# Editing a minibinder against a Sphingopyxis DUF3088 protein

The target was a DUF3088 domain-containing protein from Sphingopyxis.

Target sequence: MCMQPMLYLLKPADEDPPVVCPESALVEGLLVYYPAILDAVGVKRIGFARPRPDLVAALGEAYQGAPVLHFPKGAETPADAEATPEGERFLAGPDAIASYFASLGLAGRLAS

Starting minibinder: MSEQFEVLRLLAKAIYRFLKENAGEDEELRRKYEIVKEAYERLERGDDSLDKDTKAAVYAIAAEYFRLRRRRRREEEQ

Structure prediction before any mutation:
């Protein structure tokens, strides 16, 4: 089965004022400038508050951080991909995710 | 309205409220306030036709949110 990685992004919490995830916002900005990314990954925008059921199902209760890029079983993963104890592979945070997209020629590199 | 529109609207709302209260005389914060104010007003009236550059600016300012808050705190300490 050839499945795409899944990019999980936090939606702002709809509170007063809304609660922001700046790291998810950075990745959202990449998608605006580099729409070809959307051909290579799926995107799920999930609720800000914990628990985050889609992440629990994908990575386990201990791995509910976002933004995160989760690789399907058997996919080739970058050398810096992390692993859960159950063997799920992922990239956590905007820097690792953006570097991955750049390595595929889908995006420019983040300024450092 | 799409899920992406609602994400952008809520981000604009949060950063608009922060900047409105906190920009003061800081040139960087004032410039960002003006960008976000226009986007916020359009998004709140349901205008989902913002161009790519305006959307990207809202996301970029939201991505800097913690840095902007730290900048304001340092100025308050002086």
């Amino acid at each position: 089965m050839c499945m795409q990685p899944m990019l999980y992004l936090l939606k702002p919490a709809d509170e007063d004022p809304p609660v922001v995830c700046p790291e998810s916002a950075l990745v959202e900005g990449l998608l605006v400038y580099y729409p070809a990314i959307l051909d290579a990954v799926g995107v799920k925008r999930i609720g800000f508050a914990r628990p985050r059921p889609d992440l629990v199902a994908a990575l386990g209760e201990a791995y509910q951080g976002a933004p995160v890029l989760h690789f399907p079983k058997g996919a080739e993963t970058p050398a810096d991909a992390e692993a859960t104890p159950e063997g799920e592979r992922f990239l956590a945070g905007p820097d690792a995710i953006a570097s991955y997209f750049a390595s595929l020629g889908l995006a420019g590199r983040l300024a450092s | 309205m799409s899920e992406q529109f609602e994400v952008l609207r809520l981000l604009a709302k949060a950063i608009y409220r922060f900047l409105k209260e906190n920009a003061g005389e800081d040139e960087e914060l004032r410039r960002k306030y003006e960008i976000v104010k226009e986007a916020y007003e359009r998004l709140e009236r349901g205008d989902d036709s913002l161009d790519k550059d305006t959307k990207a600016a809202v996301y970029a300012i939201a991505a800097e949110y913690f840095r902007l808050r730290r900048r304001r705190r340092r100025e308050e300490e002086q």

All structures and changes in binding described here came from computation, and none was measured.

## 1. A14L + Y59Q + Y65M

A14L + Y59Q + Y65M was predicted to bind far worse than the starting design, and the complex could not be modelled with confidence. The binder's A14 had rested against target P18, Y59 against target E28, G29 and V32, and Y65 against target V20. Leucine may have crowded the proline, or glutamine may have been a poor substitute for a broad ring, but the edits could not be judged separately.

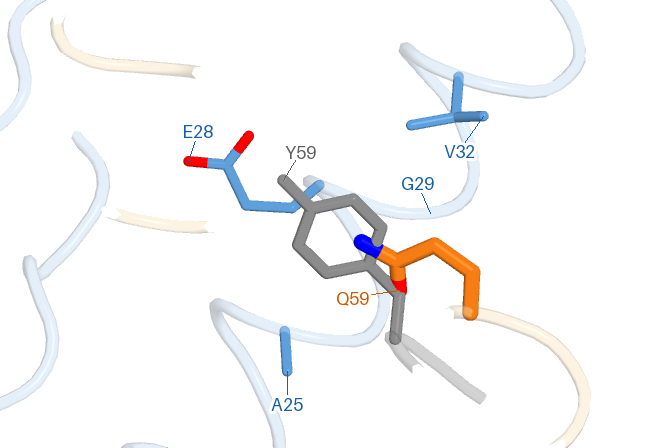
Y59Q beside target A25, E28, G29 and V32, with the old side chain gray, the new one orange and target residues blue. These views use one predicted model apiece and draw its polar contacts as dashes; the text follows the consensus of the predictions, so the two can differ.

## 2. V7I + F66L

With V7I + F66L, predicted binding was essentially unchanged. On the binder's first helix, I7 kept valine's contacts with target K11 and P12 and also reached target R45. On its third helix, L66 lay against target P22, as phenylalanine had. Both swaps preserved hydrophobic character, and the start remained the running best.

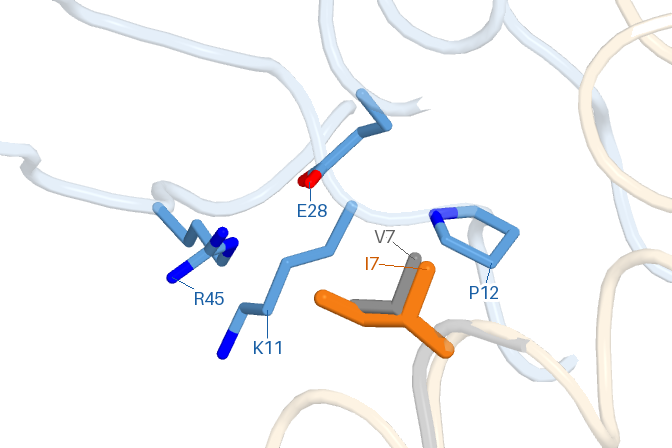
V7I with target K11, P12, E28 and R45.

## 3. V7I + L11K + R17E

V7I + L11K + R17E came out far behind in the prediction, with no reliable placement on the target. Since V7I had been tolerated before, suspicion fell on the other edits. L11K put a charge where leucine had covered the target's nonpolar P12 and V20. R17E replaced the salt-bridge partner of target D16 with a like charge that could repel it.

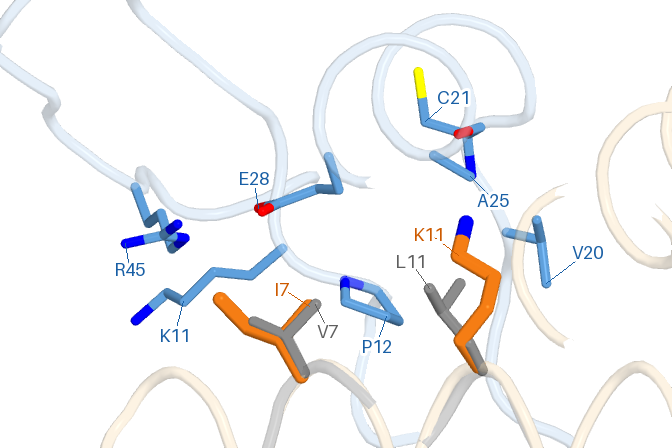
V7I + L11K laid onto the earlier design's pose, near target K11, P12, V20, A25 and R45.

## 4. K13Y + Y59I

The calculation strongly disfavored K13Y + Y59I. The binder's Y13 stayed against target P18 and added a hydrogen bond to target D16. I59 touched target A25, E28 and G29 but fell short of V32, suggesting that a short, branched side chain covered this helix less well. Elsewhere, binder E3 switched its salt bridge from target K11 to R45, and binder Q4 lost touch with R45.

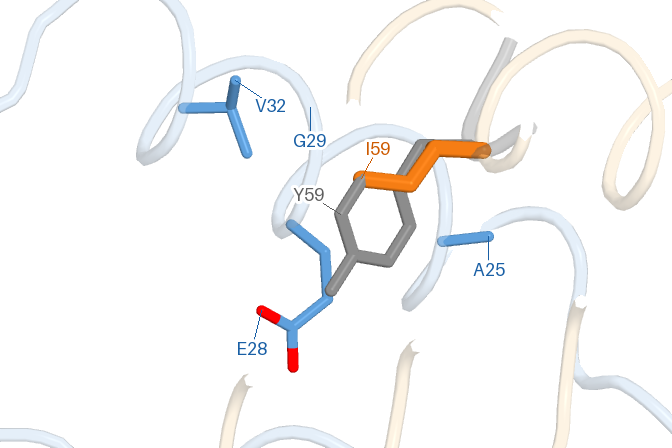
Y59I with target A25, E28, G29 and V32.

## 5. L11V + R67K

L11V + R67K came out ahead in the prediction and became the running best. The binder's smaller V11 gave up target P12 but kept V20, while K67 settled against target P22, where arginine had made no lasting contact. Binder K55 also gained target V32, and R17 gained target P17. A compact hydrophobic residue at 11 may have let the helices seat better, or lysine's carbon chain may have suited the proline ring; neither edit was tested alone.

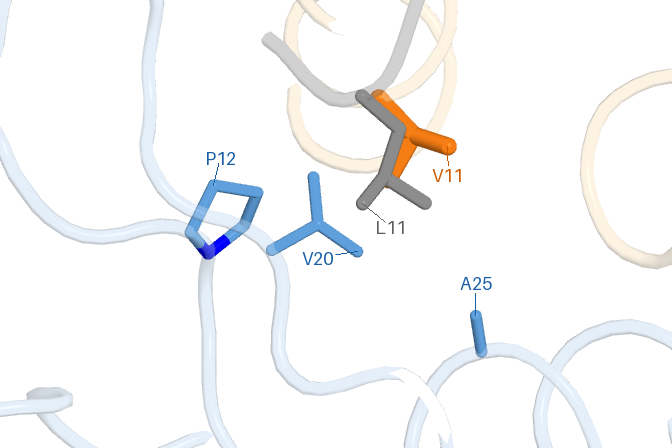
L11V with target P12, V20 and A25.

## 6. V7E + K55V + Y59L

Predicted binding was sharply reduced by V7E + K55V + Y59L, and no trustworthy arrangement of the complex emerged. V7E placed an acid where valine had met target P12. The other edits shortened binder side chains that had reached target V32, including the tyrosine that also spanned target A25, E28 and G29. Either the new charge or the lost coverage could have been responsible.

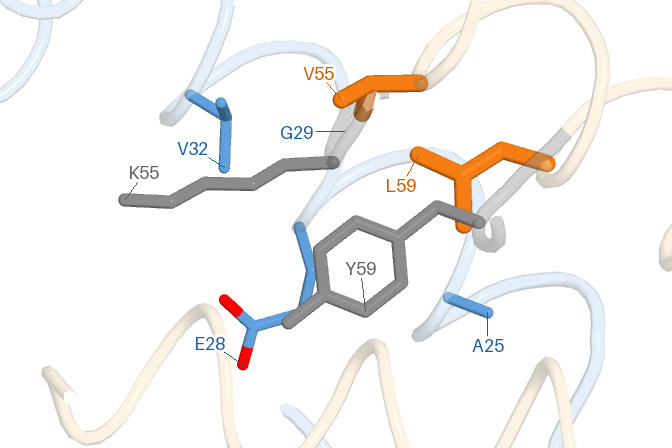
Y59L + K55V with target A25, E28, G29 and V32.

## 7. Y59K + A63W

Y59K + A63W was expected to reduce affinity greatly, and its position on the target was uncertain. The binder's A63 had fitted against target P22 and L26, a space probably too tight for tryptophan. Lysine at 59 might in principle pair with target E28, but it offered no flat ring to lay over G29, where the lack of a side chain exposes the target's backbone.

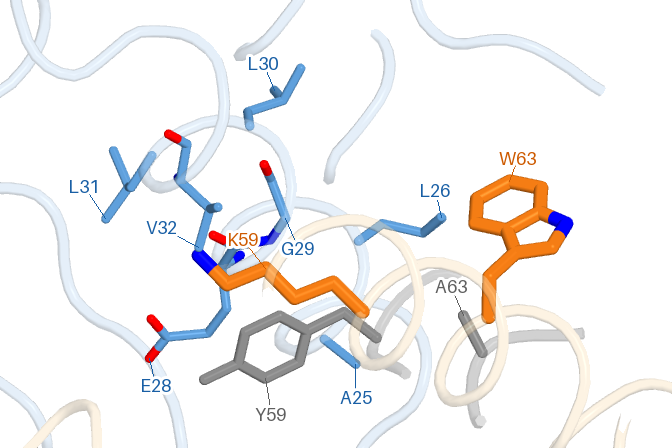
A63W + Y59K laid onto the earlier design's pose, near target A25, L26, E28, G29 and V32.

## 8. L10Q + R17Y + D53E

The calculation rated L10Q + R17Y + D53E about level with the running best, which was kept. Binder Q10 retained leucine's contacts with target P12 and P18. Y17 still touched target P17 but could not form the salt bridge to D16; binder K13 took that over, perhaps compensating. E53 only grazed target Y33, to which aspartate had hydrogen-bonded.

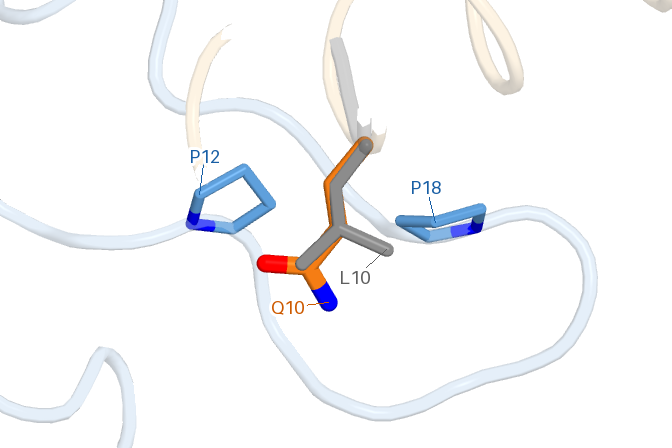
L10Q with target P12 and P18.

## 9. L10F + K13Y + Y59R

L10F + K13Y + Y59R fell far behind in the prediction and yielded no dependable binding geometry. It brought aromatic rings to binder positions that had touched target P12 and P18, possibly overfilling that site. It also removed the tyrosine from the target's A25–V32 stretch, a loss shared with several other strongly disfavored variants.

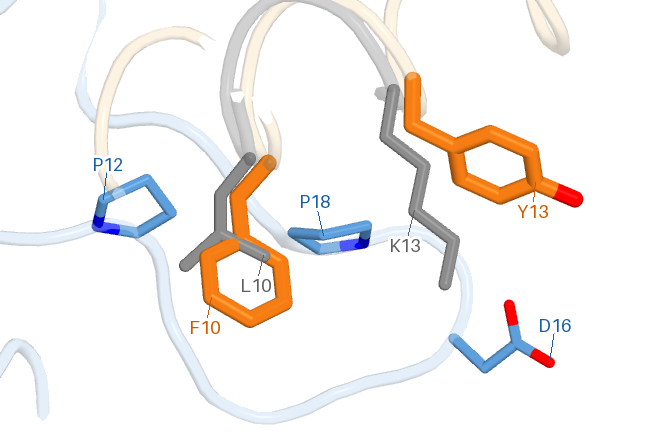
L10F + K13Y laid onto the earlier design's pose, near target P12, D16 and P18.

## 10. R17K + D53E + Y65H

R17K + D53E + Y65H left predicted binding about where it was and was not carried forward. Binder K17 preserved both the salt bridge to target D16 and the contact with target P17, as might be expected of another long, positive side chain. E53 again merely brushed target Y33. Binder position 65 had no persistent target contact as either tyrosine or histidine.

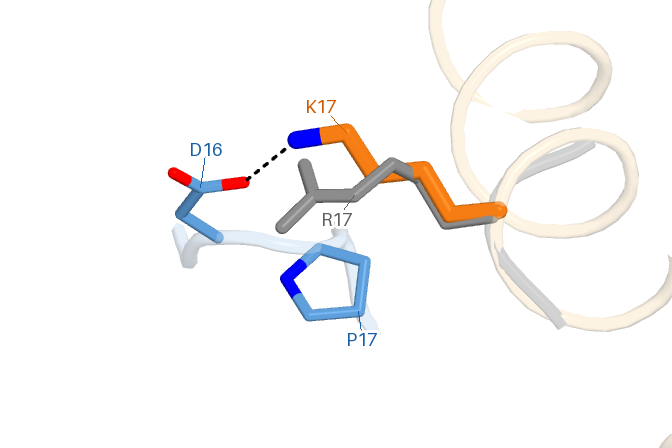
R17K with target D16 and P17.

## 11. K52F + F66N + K67I

K52F + F66N + K67I was predicted to bind worse. Binder F52 touched target Y33, as lysine had. However, N66 gave up phenylalanine's contact with target V20 and hardly reached P22, while I67 lost P22 altogether. Binder A63 and R70 also came away from that proline, so thinner coverage of this nonpolar patch was a plausible cause.

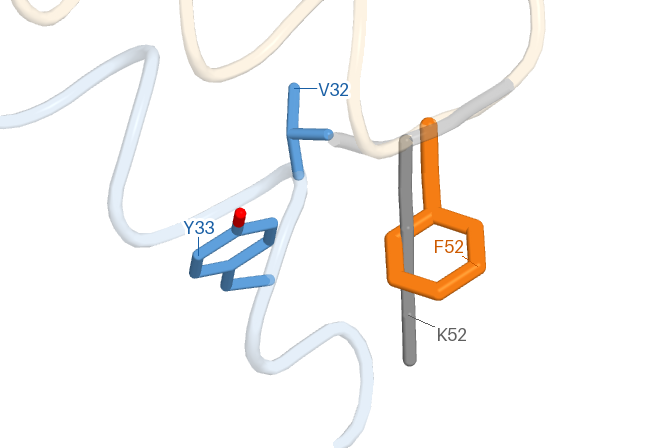
K52F with target V32 and Y33.

## 12. V7M + K55P + K67F

V7M + K55P + K67F was heavily disfavored by the calculation. Binder M7 left target P12 for K11 and R45, P55 lost target V32, and F67 failed to hold target P22. The hydrogen bond from binder D53 to target Y33 also disappeared. Proline lacks the backbone NH that helps hold a helix together, so P55 may have distorted the binder's third helix.

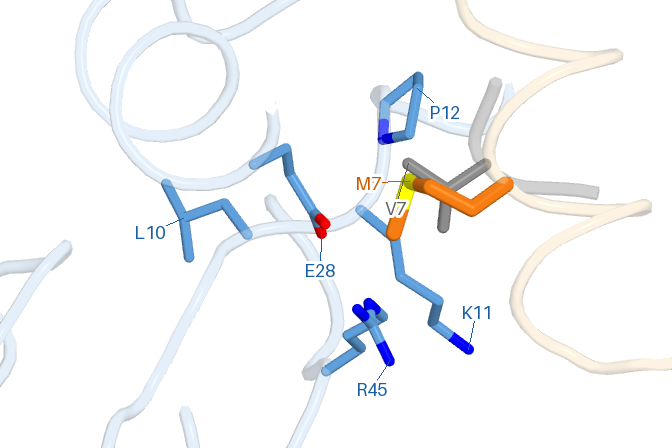
V7M with target L10, K11, P12, E28 and R45.

## 13. E3M + K55D

Predicted binding was reduced with E3M + K55D. Binder M3 lay against target K11 and R45 but could not keep glutamate's salt bridge to R45. The short D55 scarcely reached target V32, which lysine had covered. These losses apparently outweighed a new salt bridge from binder R70 to target E23 and a hydrogen bond from binder K52 to the backbone of target Y33.

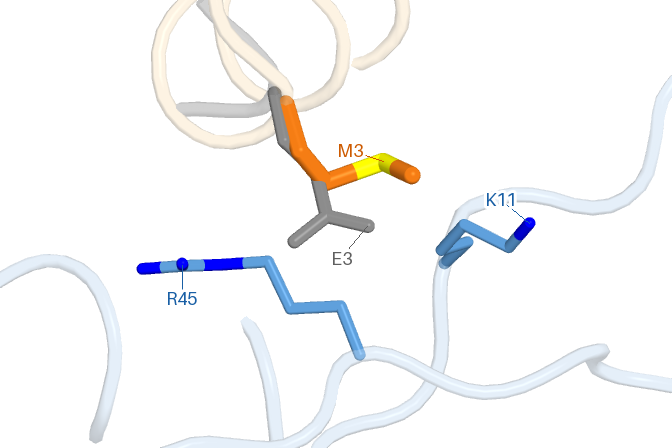
E3M with target K11 and R45.

## 14. Q4E + F66L + E77P

Q4E + F66L + E77P was expected to enhance affinity, and it became the running best. Binder Q4 had only skimmed target E28, L31 and R45, whereas E4 lay against R45 and formed a salt bridge with it. L66 kept target V20, and P77, in the binder's tail, lightly touched target R52. Binder R70 also paired with target E23. The charge pair at position 4 was an appealing explanation, since F66L had appeared in a neutral variant, but its effect was not isolated.

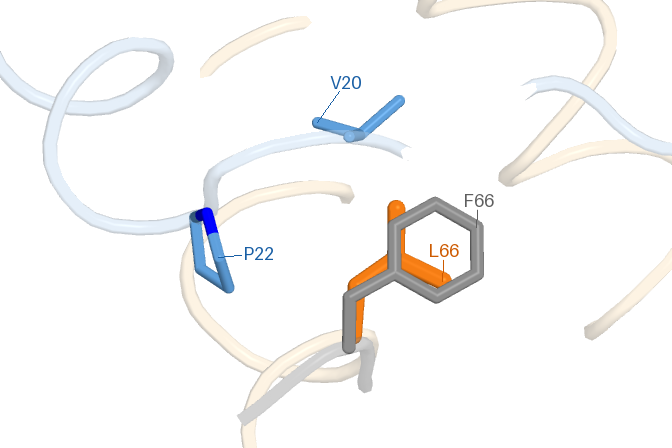
F66L with target V20 and P22.

## 15. D53E + R70M

D53E + R70M neither clearly improved nor reduced predicted binding, so the running best stayed. Binder position 53 lost an already faint contact with target Y33. M70 exchanged arginine's salt bridge to target E23 for nonpolar contact with target P22, suggesting that the bridge was replaceable.

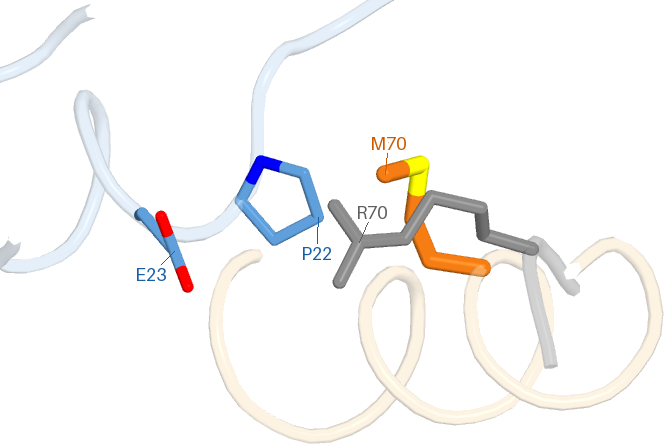
R70M with target P22 and E23.

## 16. K13R + E64K

Predicted binding held roughly steady with K13R + E64K, and the edits were not adopted. Binder R13 rested on target P18 as lysine had, and binder position 64 had no stable target contact with either charge. The salt bridge from binder R70 to target E23 vanished, again at no evident cost.

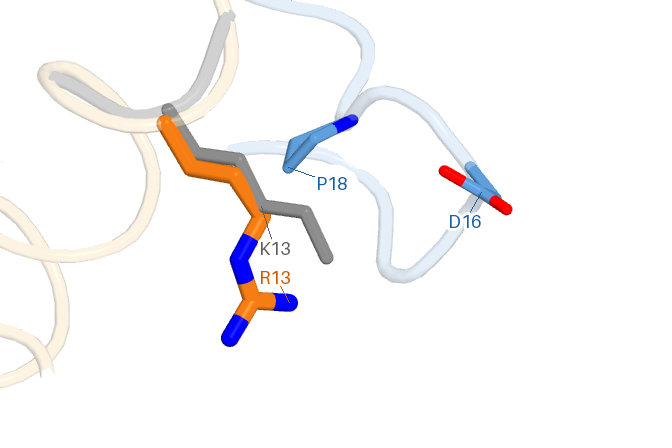
K13R with target D16 and P18.

## What this target wants from a binder

The best design overall was variant 14, which carried Q4E + L11V + F66L + R67K + E77P. It was predicted to bind better than the start, with a confidently modelled interface.

Final sequence: MSEEFEVLRLVAKAIYRFLKENAGEDEELRRKYEIVKEAYERLERGDDSLDKDTKAAVYAIAAEYLKLRRRRRREEPQ

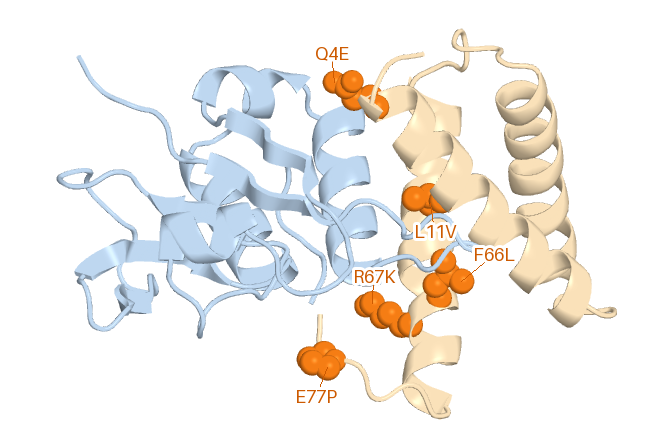
The final complex, with the target pale blue, the binder pale orange and side chains that differ from the start as orange spheres.

On the binder's first helix, the predictions favored acids at 3 and 4, facing target K11 and R45, and compact nonpolar residues at 7, 11 and 14, along target P12, V20 and P18. Leucine or glutamine served at binder position 10. Lysine or arginine suited 13 and 17, near target P18 and D16, although tyrosine was tolerated at 17.

On the third helix, they favored keeping Y59 across target A25, E28, G29 and V32. Every variant that replaced it came out far behind, though each carried other edits too. They also favored lysine at binder 55 against target V32, a small residue at 63 near target L26, a hydrophobic one at 66 on target V20, and lysine at 67 on target P22. Binder positions 53, 64, 65 and 70 accepted the edits tried in variants that kept Y59.

Judging from these combined edits, the predictions argued against charges at binder 7 or 11, an acid at 17, extra bulk at 14 or 63, proline within the third helix, and uncovering target V20, P22 or V32.